How can a small protein cover a greasy patch when charged side chains lie all around it? That is the problem posed by this site on the sulfurtransferase complex subunit TusC. One helix presents alanine, valine and phenylalanine alongside acidic residues, and arginines stand at the margins. Burying the nonpolar surface is generally favorable, but any charge stripped of water along the way needs a new partner.

The target sequence is: MTEPTPSDLLVILRHGPHGTNWLREGLDAALVAAAFGRRVSLLFMGEGVTALLRGQQAGPLGQKGTSATLEMLEMYDIETLLVEEAALERFGLTEADLMLPVRRLSAEAISRQPGAHRLVLTF

The starting design, a minibinder of 91 residues, is: SRPERIARKLEALFQTFKEFYGGAEPNPGPGPQVVVDNPIVDRLAARAGGDYVLQGVVVVVTIIVELLKDDPDLVELLLEVAQRFFDSYLQ

Backbone model:
């Protein structure tokens, strides 16, 4: 593991790309923080892990904005993408199902994330 | 310059809010529990009214003002760009 570096913002994303705009609001907050050079981690929990599924971008209409925002993560140097391992298991998903590389976290590792960040926001 | 690069990134990001929020339903229930004591944020919230695009900007600006609270020059830059976006959007 590389030297641990405190992150400025943890954004917890609990919602998928359908039904609400919570995912987009969380991603926008992360991108704006990154534009100011702040270090941002994203933690996808619960239904939020479905935001990373391959193929949802192929929907008839509504997913283009979310997939474009996810592609912007690399452009804005947001490299720390964390997922709740238990959520992947509940949805029957593996990393091969996801469109971006992630680090899977146990419940214990998740419990330690707030202390590693100056601000924690849940969407 | 660094402030100019940040401003350009912010302007580009705020323009994407038009595409996403302009055709979307509002979120049910309250967002993150972030409260800031900033009169410009209060005025932006009032100016946003019921407009979904501007509400999206206010949510993000409120969060980032709290994140940047120890860097008043960056807070000023954020709020300047947000105010310009509101002015342009509302004409």
């Amino acid at each position: 593991m590389t030297e641990p570096t405190p992150s400025d913002l943890l954004v917890i994303l609990r919602h998928g790309p359908h039904g609400t705009n919570w995912l987009r609001e969380g991603l926008d907050a992360a991108l704006v923080a990154a534009a100011f050079g702040r270090r941002v981690s994203l933690l996808f929990m619960g239904e939020g892990v479905t935001a990373l599924l391959r193929g949802q971008q192929a929907g008839p209409l509504g997913q283009k904005g979310t997939s474009a925002t996810l592609e912007m993560l690399e452009m804005y140097d947001i490299e720390t993408l964390l997922v709740e391992e238990a959520a992947l298991e509940r949805f029957g998903l593996t990393e091969a199902d996801l469109m971006l590389p992630v680090r899977r976290l146990s419940a214990e590792a998740i419990s330690r994330q707030p202390g590693a960040h100056r601000l924690v926001l849940t969407f | 310059s660094r402030p100019e690069r940040i401003a350009r990134k912010l302007e580009a990001l705020f323009q994407t809010f038009k595409e996403f929020y302009g055709g979307a339903e509002p979120n049910p229930g309250p967002g993150p529990q972030v409260v800031v004591d900033n009169p410009i944020v209060d005025r932006l919230a009032a100016r946003a009214g019921g407009d979904y695009v501007l509400q999206g900007v206010v949510v993000v600006v409120t969060i980032i003002v709290e994140l940047l609270k120890d860097d008043p020059d960056l807070v000023e830059l954020l709020l300047e760009v947000a105010q310009r976006f509101f002015d342009s959007y509302l004409q």

Every complex described here is a computed model, and every binding outcome is a prediction rather than a measurement.

The binder's first and third helices lie against the target helix that carries D28, V32 and F36. A binder loop runs past target N21 and W22, and the fourth helix also reaches target F36. Below, residues belong to the binder unless marked as the target's. Each candidate applies one or two swaps to the incumbent, the best design so far, and is compared with it.

The first candidate is I6->W + L78->F, and the modelled interface deteriorates sharply. Both original side chains rest against target F36, as do their aromatic replacements, and W6 adds a hydrogen bond to the backbone of target A35. Elsewhere, however, I64 loses target F36, and I63 loses target A29 and F123. The larger rings may crowd the third helix away. The starting design remains the incumbent.

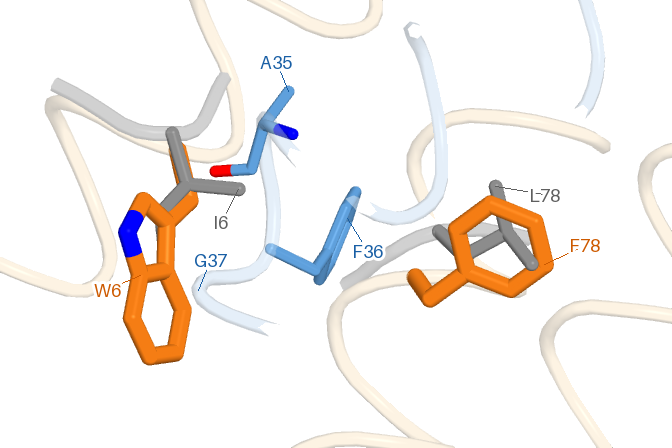
I6->W + L78->F beside target A35, F36 and G37, with old side chains in gray, new ones in orange and target residues in blue. In every panel, a dashed line is a polar contact in that particular model; a bond that most other predictions lack is treated as absent in the text.

F17->M + F20->N comes out ahead in the prediction. M17 lies against target D28 just as F17 does. N20 gives up the ring's contact with target N21 but stays against target R24, where a backbone hydrogen bond appears. This polar stretch plausibly suits a flexible chain and a small amide better than two phenyl rings, although neither swap can be credited alone. Both are carried forward.

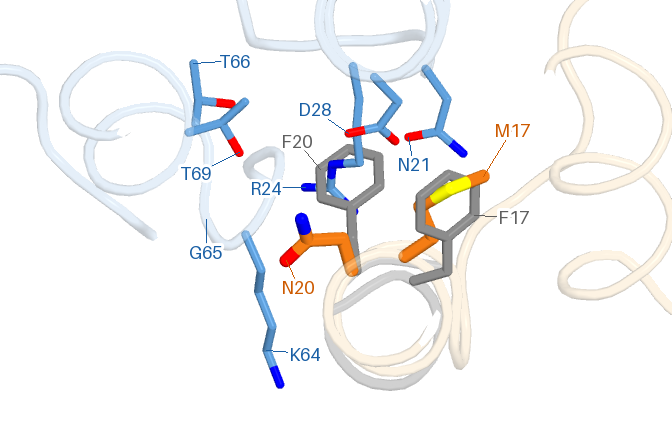
F17->M + F20->N, with target residues including N21, R24 and D28.

With N27->Y + L78->M, the predicted effect is strongly negative. N27 hydrogen-bonds to target E25 and to the backbone of target N21 and W22. Tyrosine trades most of that network for packing around target G19, T20 and L61, and the binder shifts position. Since M78 still meets target F36, the loss of the compact amide is the likelier cause, though it is not tested separately.

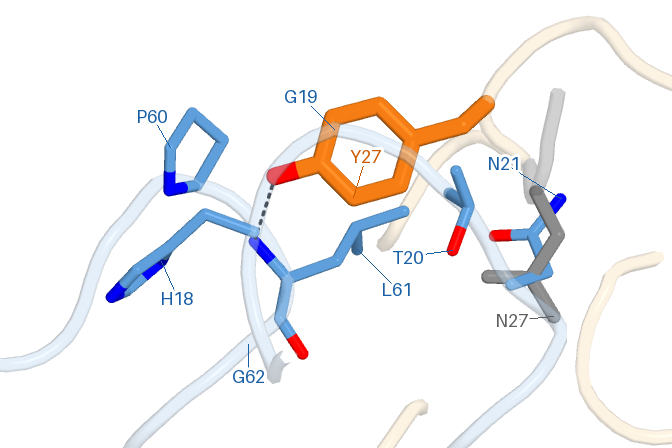
N27->Y near target G19, T20, N21 and L61, with the old binder superimposed on the new pose.

L77->D is predicted to destabilize the complex severely. L77 only grazes target F36, yet the aspartate variant cannot be placed reliably on the target. Direct contacts do not explain so large an effect. The leucine may support the binder's own fold, a job ill suited to a charged residue that forms helices poorly.

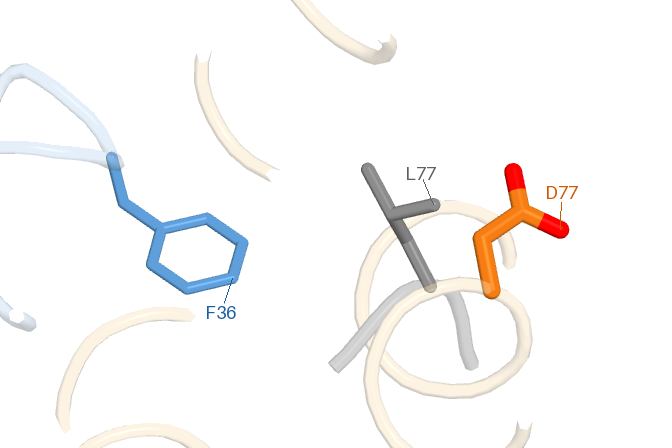
L77->D near target F36, with the variant overlaid on the earlier design's pose.

The candidate carrying L10->R falls far behind in the prediction. Leucine sits against target V32 and F36, whereas arginine retains only the phenylalanine contact. I6 and I64 also lose their hold on that ring. A charged group that needs water or an acidic partner probably disrupts this nonpolar cluster.

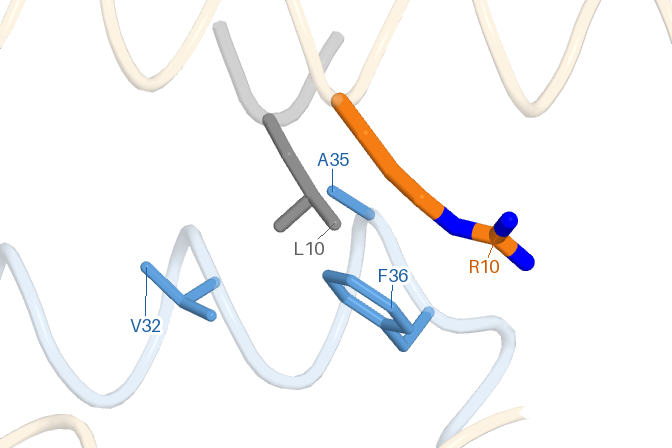
L10->R beside target V32, A35 and F36.

For L67->Y, the modelled interface deteriorates badly. L67 nestles among target D8, L9, A33, R38 and L119, where helix, strand and loop come together. Tyrosine yields no dependable binding arrangement, so its contacts cannot be read. A reasonable inference is that this recess has no room for a long, rigid ring with a polar tip.

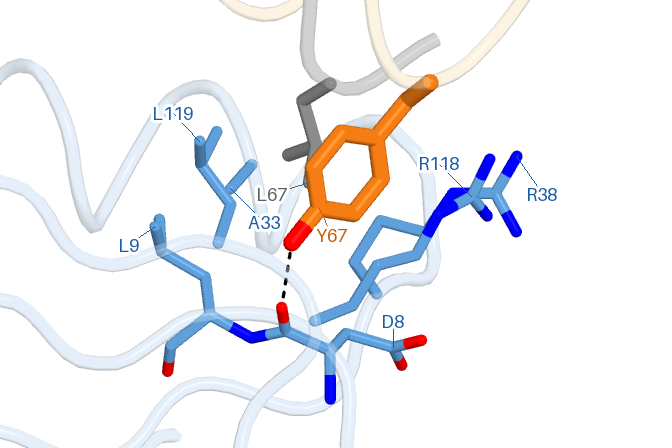
L67->Y among target D8, L9, A33, R38, R118 and L119.

Tried alone, I6->W has a strongly negative predicted effect. Tryptophan keeps the contact with target F36, but farther along the helix K9 and L13 lose target Y76, and L13 also loses target L31. The extra bulk seems to displace the first helix. Both candidates containing W6 fare poorly, which suggests that keeping a local contact matters little if the surrounding packing suffers.

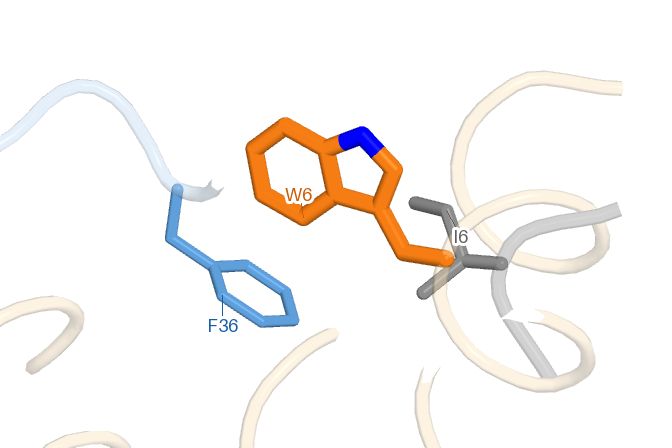
I6->W next to target F36, with the old binder superimposed on the new pose.

K9->Y + G31->L comes out far behind in the prediction. In the incumbent, K9 lies along target A35 and Y76, while G31 just brushes target W22. The variant has no trustworthy placement. Tyrosine may fit poorly where flexible lysine lies, or leucine may deny the loop a shape that glycine allows; the pair leaves this unresolved.

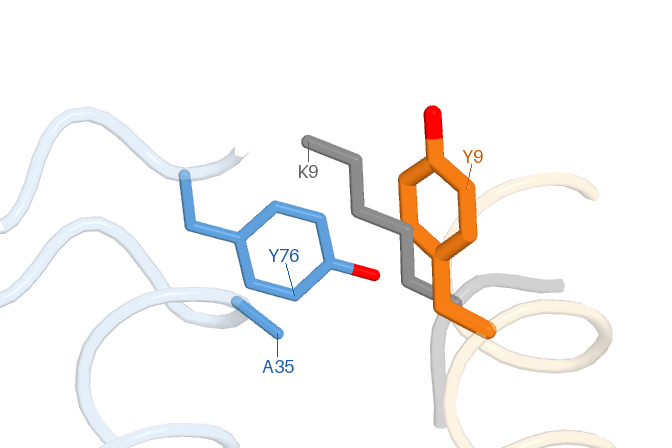
K9->Y beside target A35 and Y76.

L74->E is predicted to stabilize the complex. Leucine touches target F36, and glutamate preserves that contact while adding a salt bridge to target R38. Its methylene groups and polar tip appear well matched to the border between greasy and charged surface. R2 also gains a hydrogen bond to the backbone of target F36, although it approaches the like charge of target R38. E74 joins M17 and N20 in the incumbent.

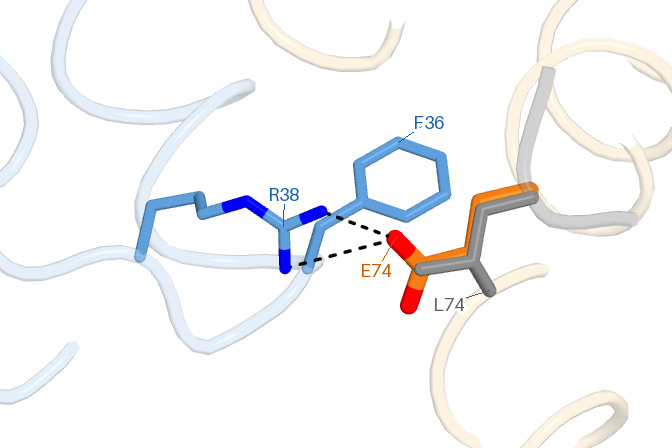
L74->E with target F36 and R38.

V60->I + E74->D leaves the prediction essentially unchanged. I60 meets target D28, A29 and V32, just as valine does. The shorter D74 still touches target F36 but forms no salt bridge, and R2 is no longer close to target R38. Gains and losses may cancel, or each may be small. The incumbent keeps V60 and E74.

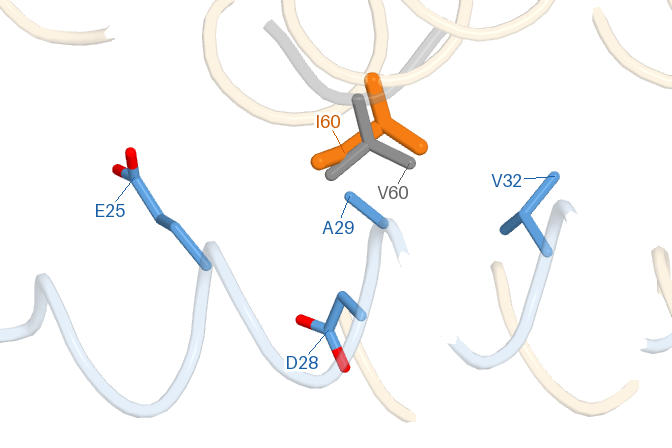
V60->I among target E25, D28, A29 and V32.

The predicted effect of P30->L + E74->I is large and negative. P30 has only a glancing contact with target W22, E74 pairs with target R38, and the variant settles into no convincing complex. Isoleucine cannot offer the arginine a polar partner, while removing proline may loosen the loop. Either swap, or both, could be responsible.

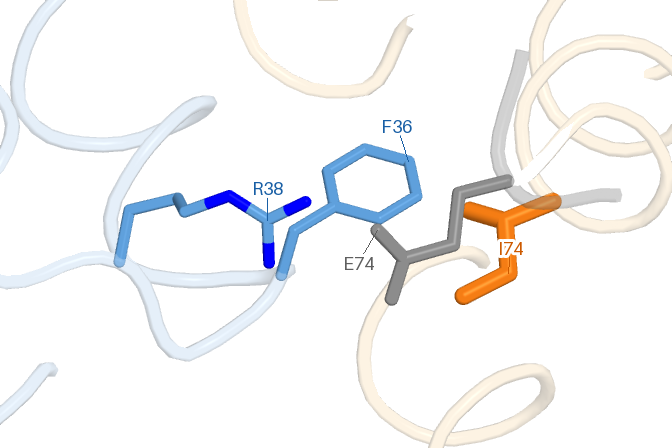
E74->I near target F36 and R38, with the variant overlaid on the earlier design's pose.

T16->L draws level with the incumbent in the prediction. Threonine scarcely reaches target M72, whereas leucine rests against it. Two nonpolar side chains make a reasonable pairing, but the added contact brings no evident benefit, and T16 stays.

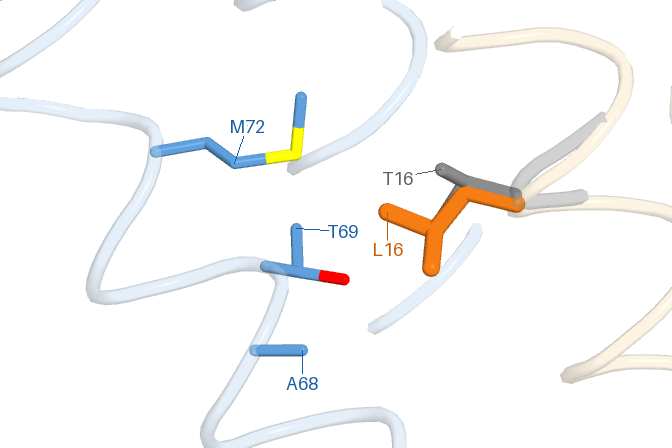
T16->L beside target A68, T69 and M72.

With I64->Y, the modelled interface deteriorates. Isoleucine fits against target V32, A33 and F36. Tyrosine leaves the phenylalanine and hydrogen-bonds to the backbone of target A29, and the binder moves. N27 loses its bonds to the backbone of target N21 and W22, suggesting that room for the ring comes at the expense of the distant loop.

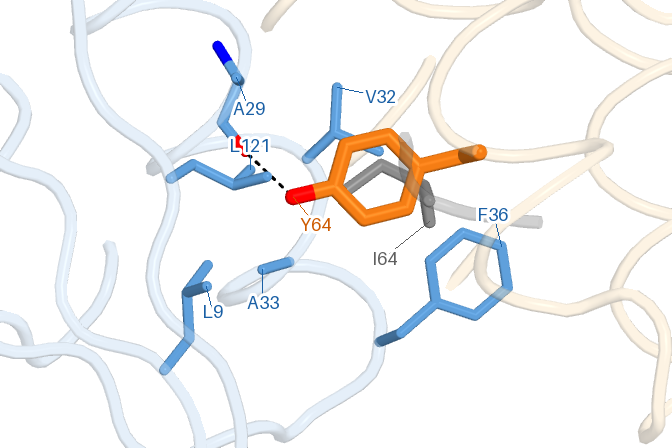
I64->Y among target L9, A29, V32, A33, F36 and L121.

E74->Q has a neutral predicted effect. Glutamine stays against target F36 and replaces the salt bridge to target R38 with a hydrogen bond. D71 loses its own bridge to that arginine, and R2 loses both its hydrogen bond and its like-charge encounter. Together with the aspartate candidate, this suggests that polarity matters more than a full charge at position 74. Glutamate is retained.

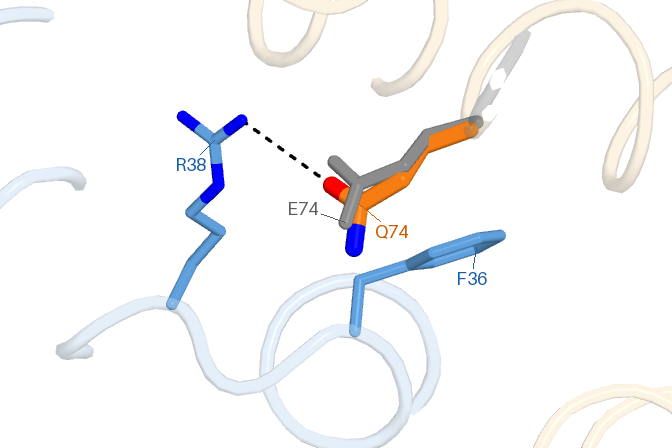
E74->Q with target F36 and R38.

On making G56->V, the modelled interface improves. Glycine hardly reaches target E25, while valine supplies a side chain that presses against it. Y21 gains hydrogen bonds to the backbone of target R24 and E25, although some contacts disappear, including V60 with target D28 and I63 with target F123. Valine probably fills a gap, and replacing glycine may also steady the third helix. V56 is carried forward.

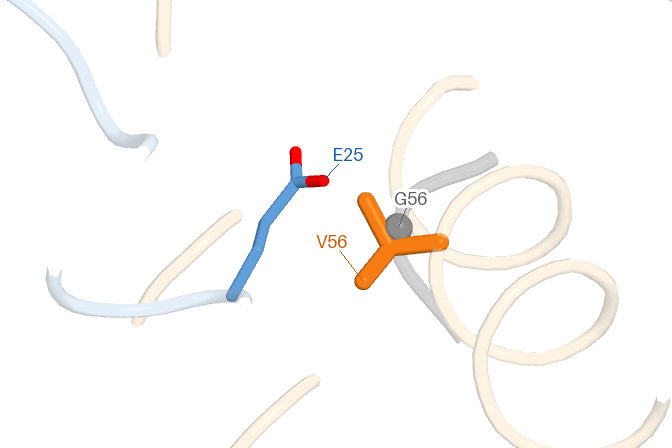
G56->V next to target E25.

M17->F + I64->A comes out neither ahead nor behind in the prediction. F17 meets target D28 as methionine does. A64 gives up nearly all the packing of isoleucine, keeping a faint contact with target V32, while L10 picks up target V32 and A35, perhaps in compensation. Position 64 seems to tolerate shrinking better than enlargement, at least alongside F17. Neither swap is kept.

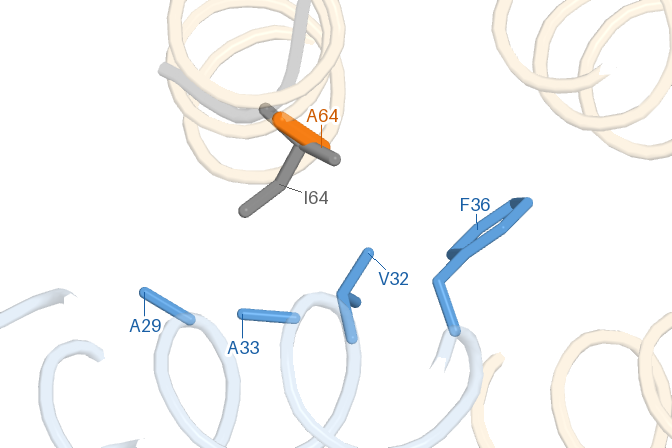
I64->A among target A29, V32, A33 and F36.

R2->L makes no appreciable difference to the modelled interface. Arginine hydrogen-bonds to the backbone of target F36 but sits near the positive charge of target R38; leucine makes no lasting contact. Removing an attraction and a repulsion together may balance out, and the incumbent stands.

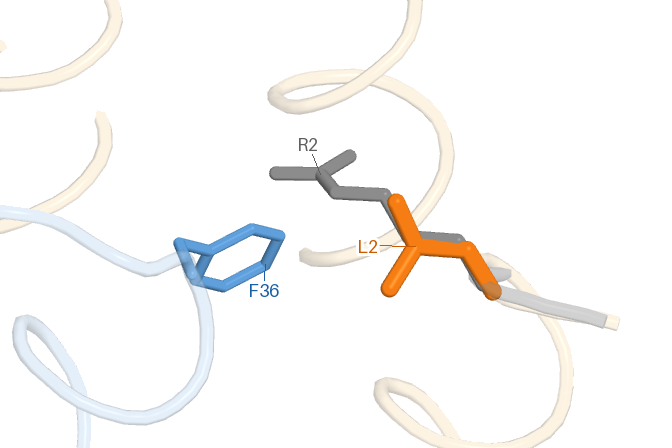
R2->L near target F36.

The prediction for I6->V is also about even. Valine, one carbon smaller, still rests against target F36. Set beside the tryptophan results, this suggests that a modest branched side chain is enough here. I6 remains.

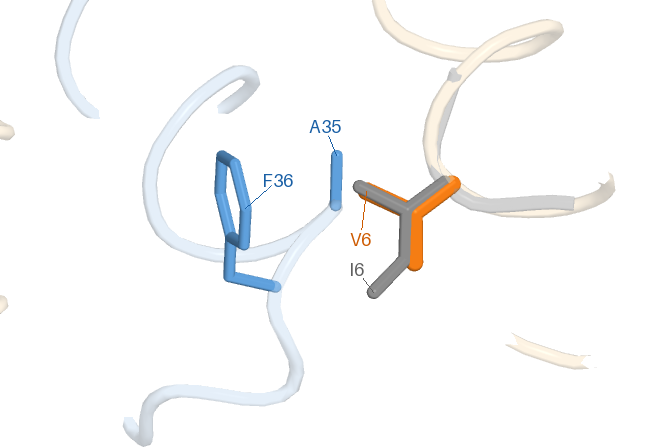
I6->V beside target A35 and F36.

R2->D is predicted to leave the stability of the complex much as it is. Aspartate loses the hydrogen bond to the backbone of target F36 and finds no consistent partner, even in target R38. With positive, nonpolar and negative side chains all performing alike, position 2 appears to contribute little. The swap is not adopted.

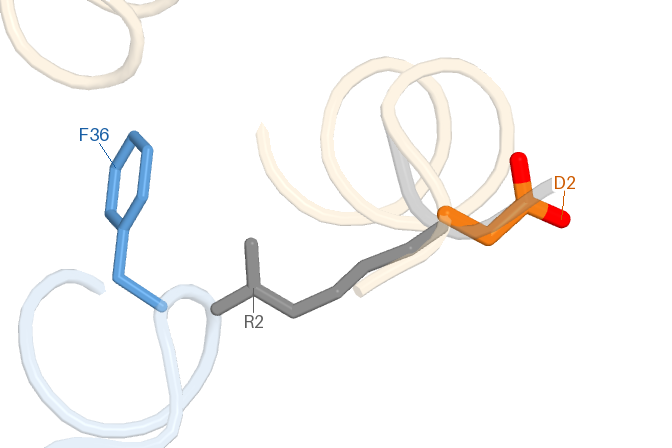
R2->D near target F36.

The best design overall carries F17->M + F20->N + G56->V + L74->E. It comes out far ahead of the start in the prediction, and its interface is modelled with confidence.

Its sequence is: SRPERIARKLEALFQTMKENYGGAEPNPGPGPQVVVDNPIVDRLAARAGGDYVLQVVVVVVTIIVELLKDDPDEVELLLEVAQRFFDSYLQ

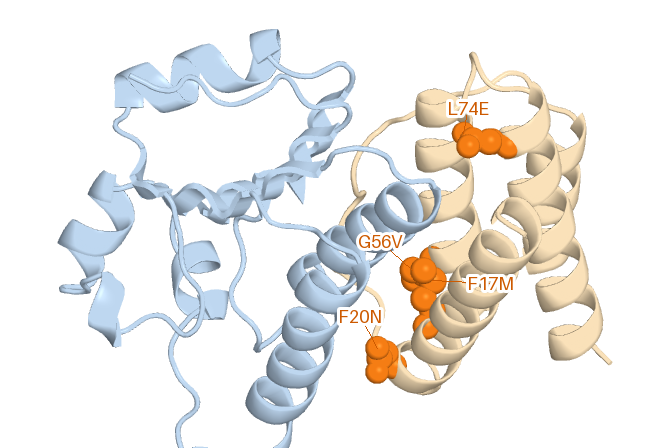
The whole final complex, with the target in pale blue, the binder in pale orange and side chains that differ from the start as orange spheres.

Against TusC, the predictions favor a core of moderately sized aliphatic side chains. I6, L10, L13, V60, I64, L68 and L78 cover the patch around target V32 and F36, while L67 occupies the recess beside target L9 and L119. Toward the polar end of the site, they favor the hydrogen bonds of Y21 and N27, valine over glycine at position 56, and the M17 and N20 pair over two phenylalanines, though methionine may be dispensable. At the other rim, acidic D70 and D71 meet target R118 and R38 respectively, and position 74 does well with glutamate or glutamine, which can touch target F36 while bonding to target R38.

The predictions disfavor bulky aromatics at positions 6, 64 and 67, arginine at 10 and aspartate at 77. Paired swaps also counsel caution with N27, P30 and G31 in the loop. Overall, they favor a nonpolar center covered without crowding, with polar partners for the charges at its edge.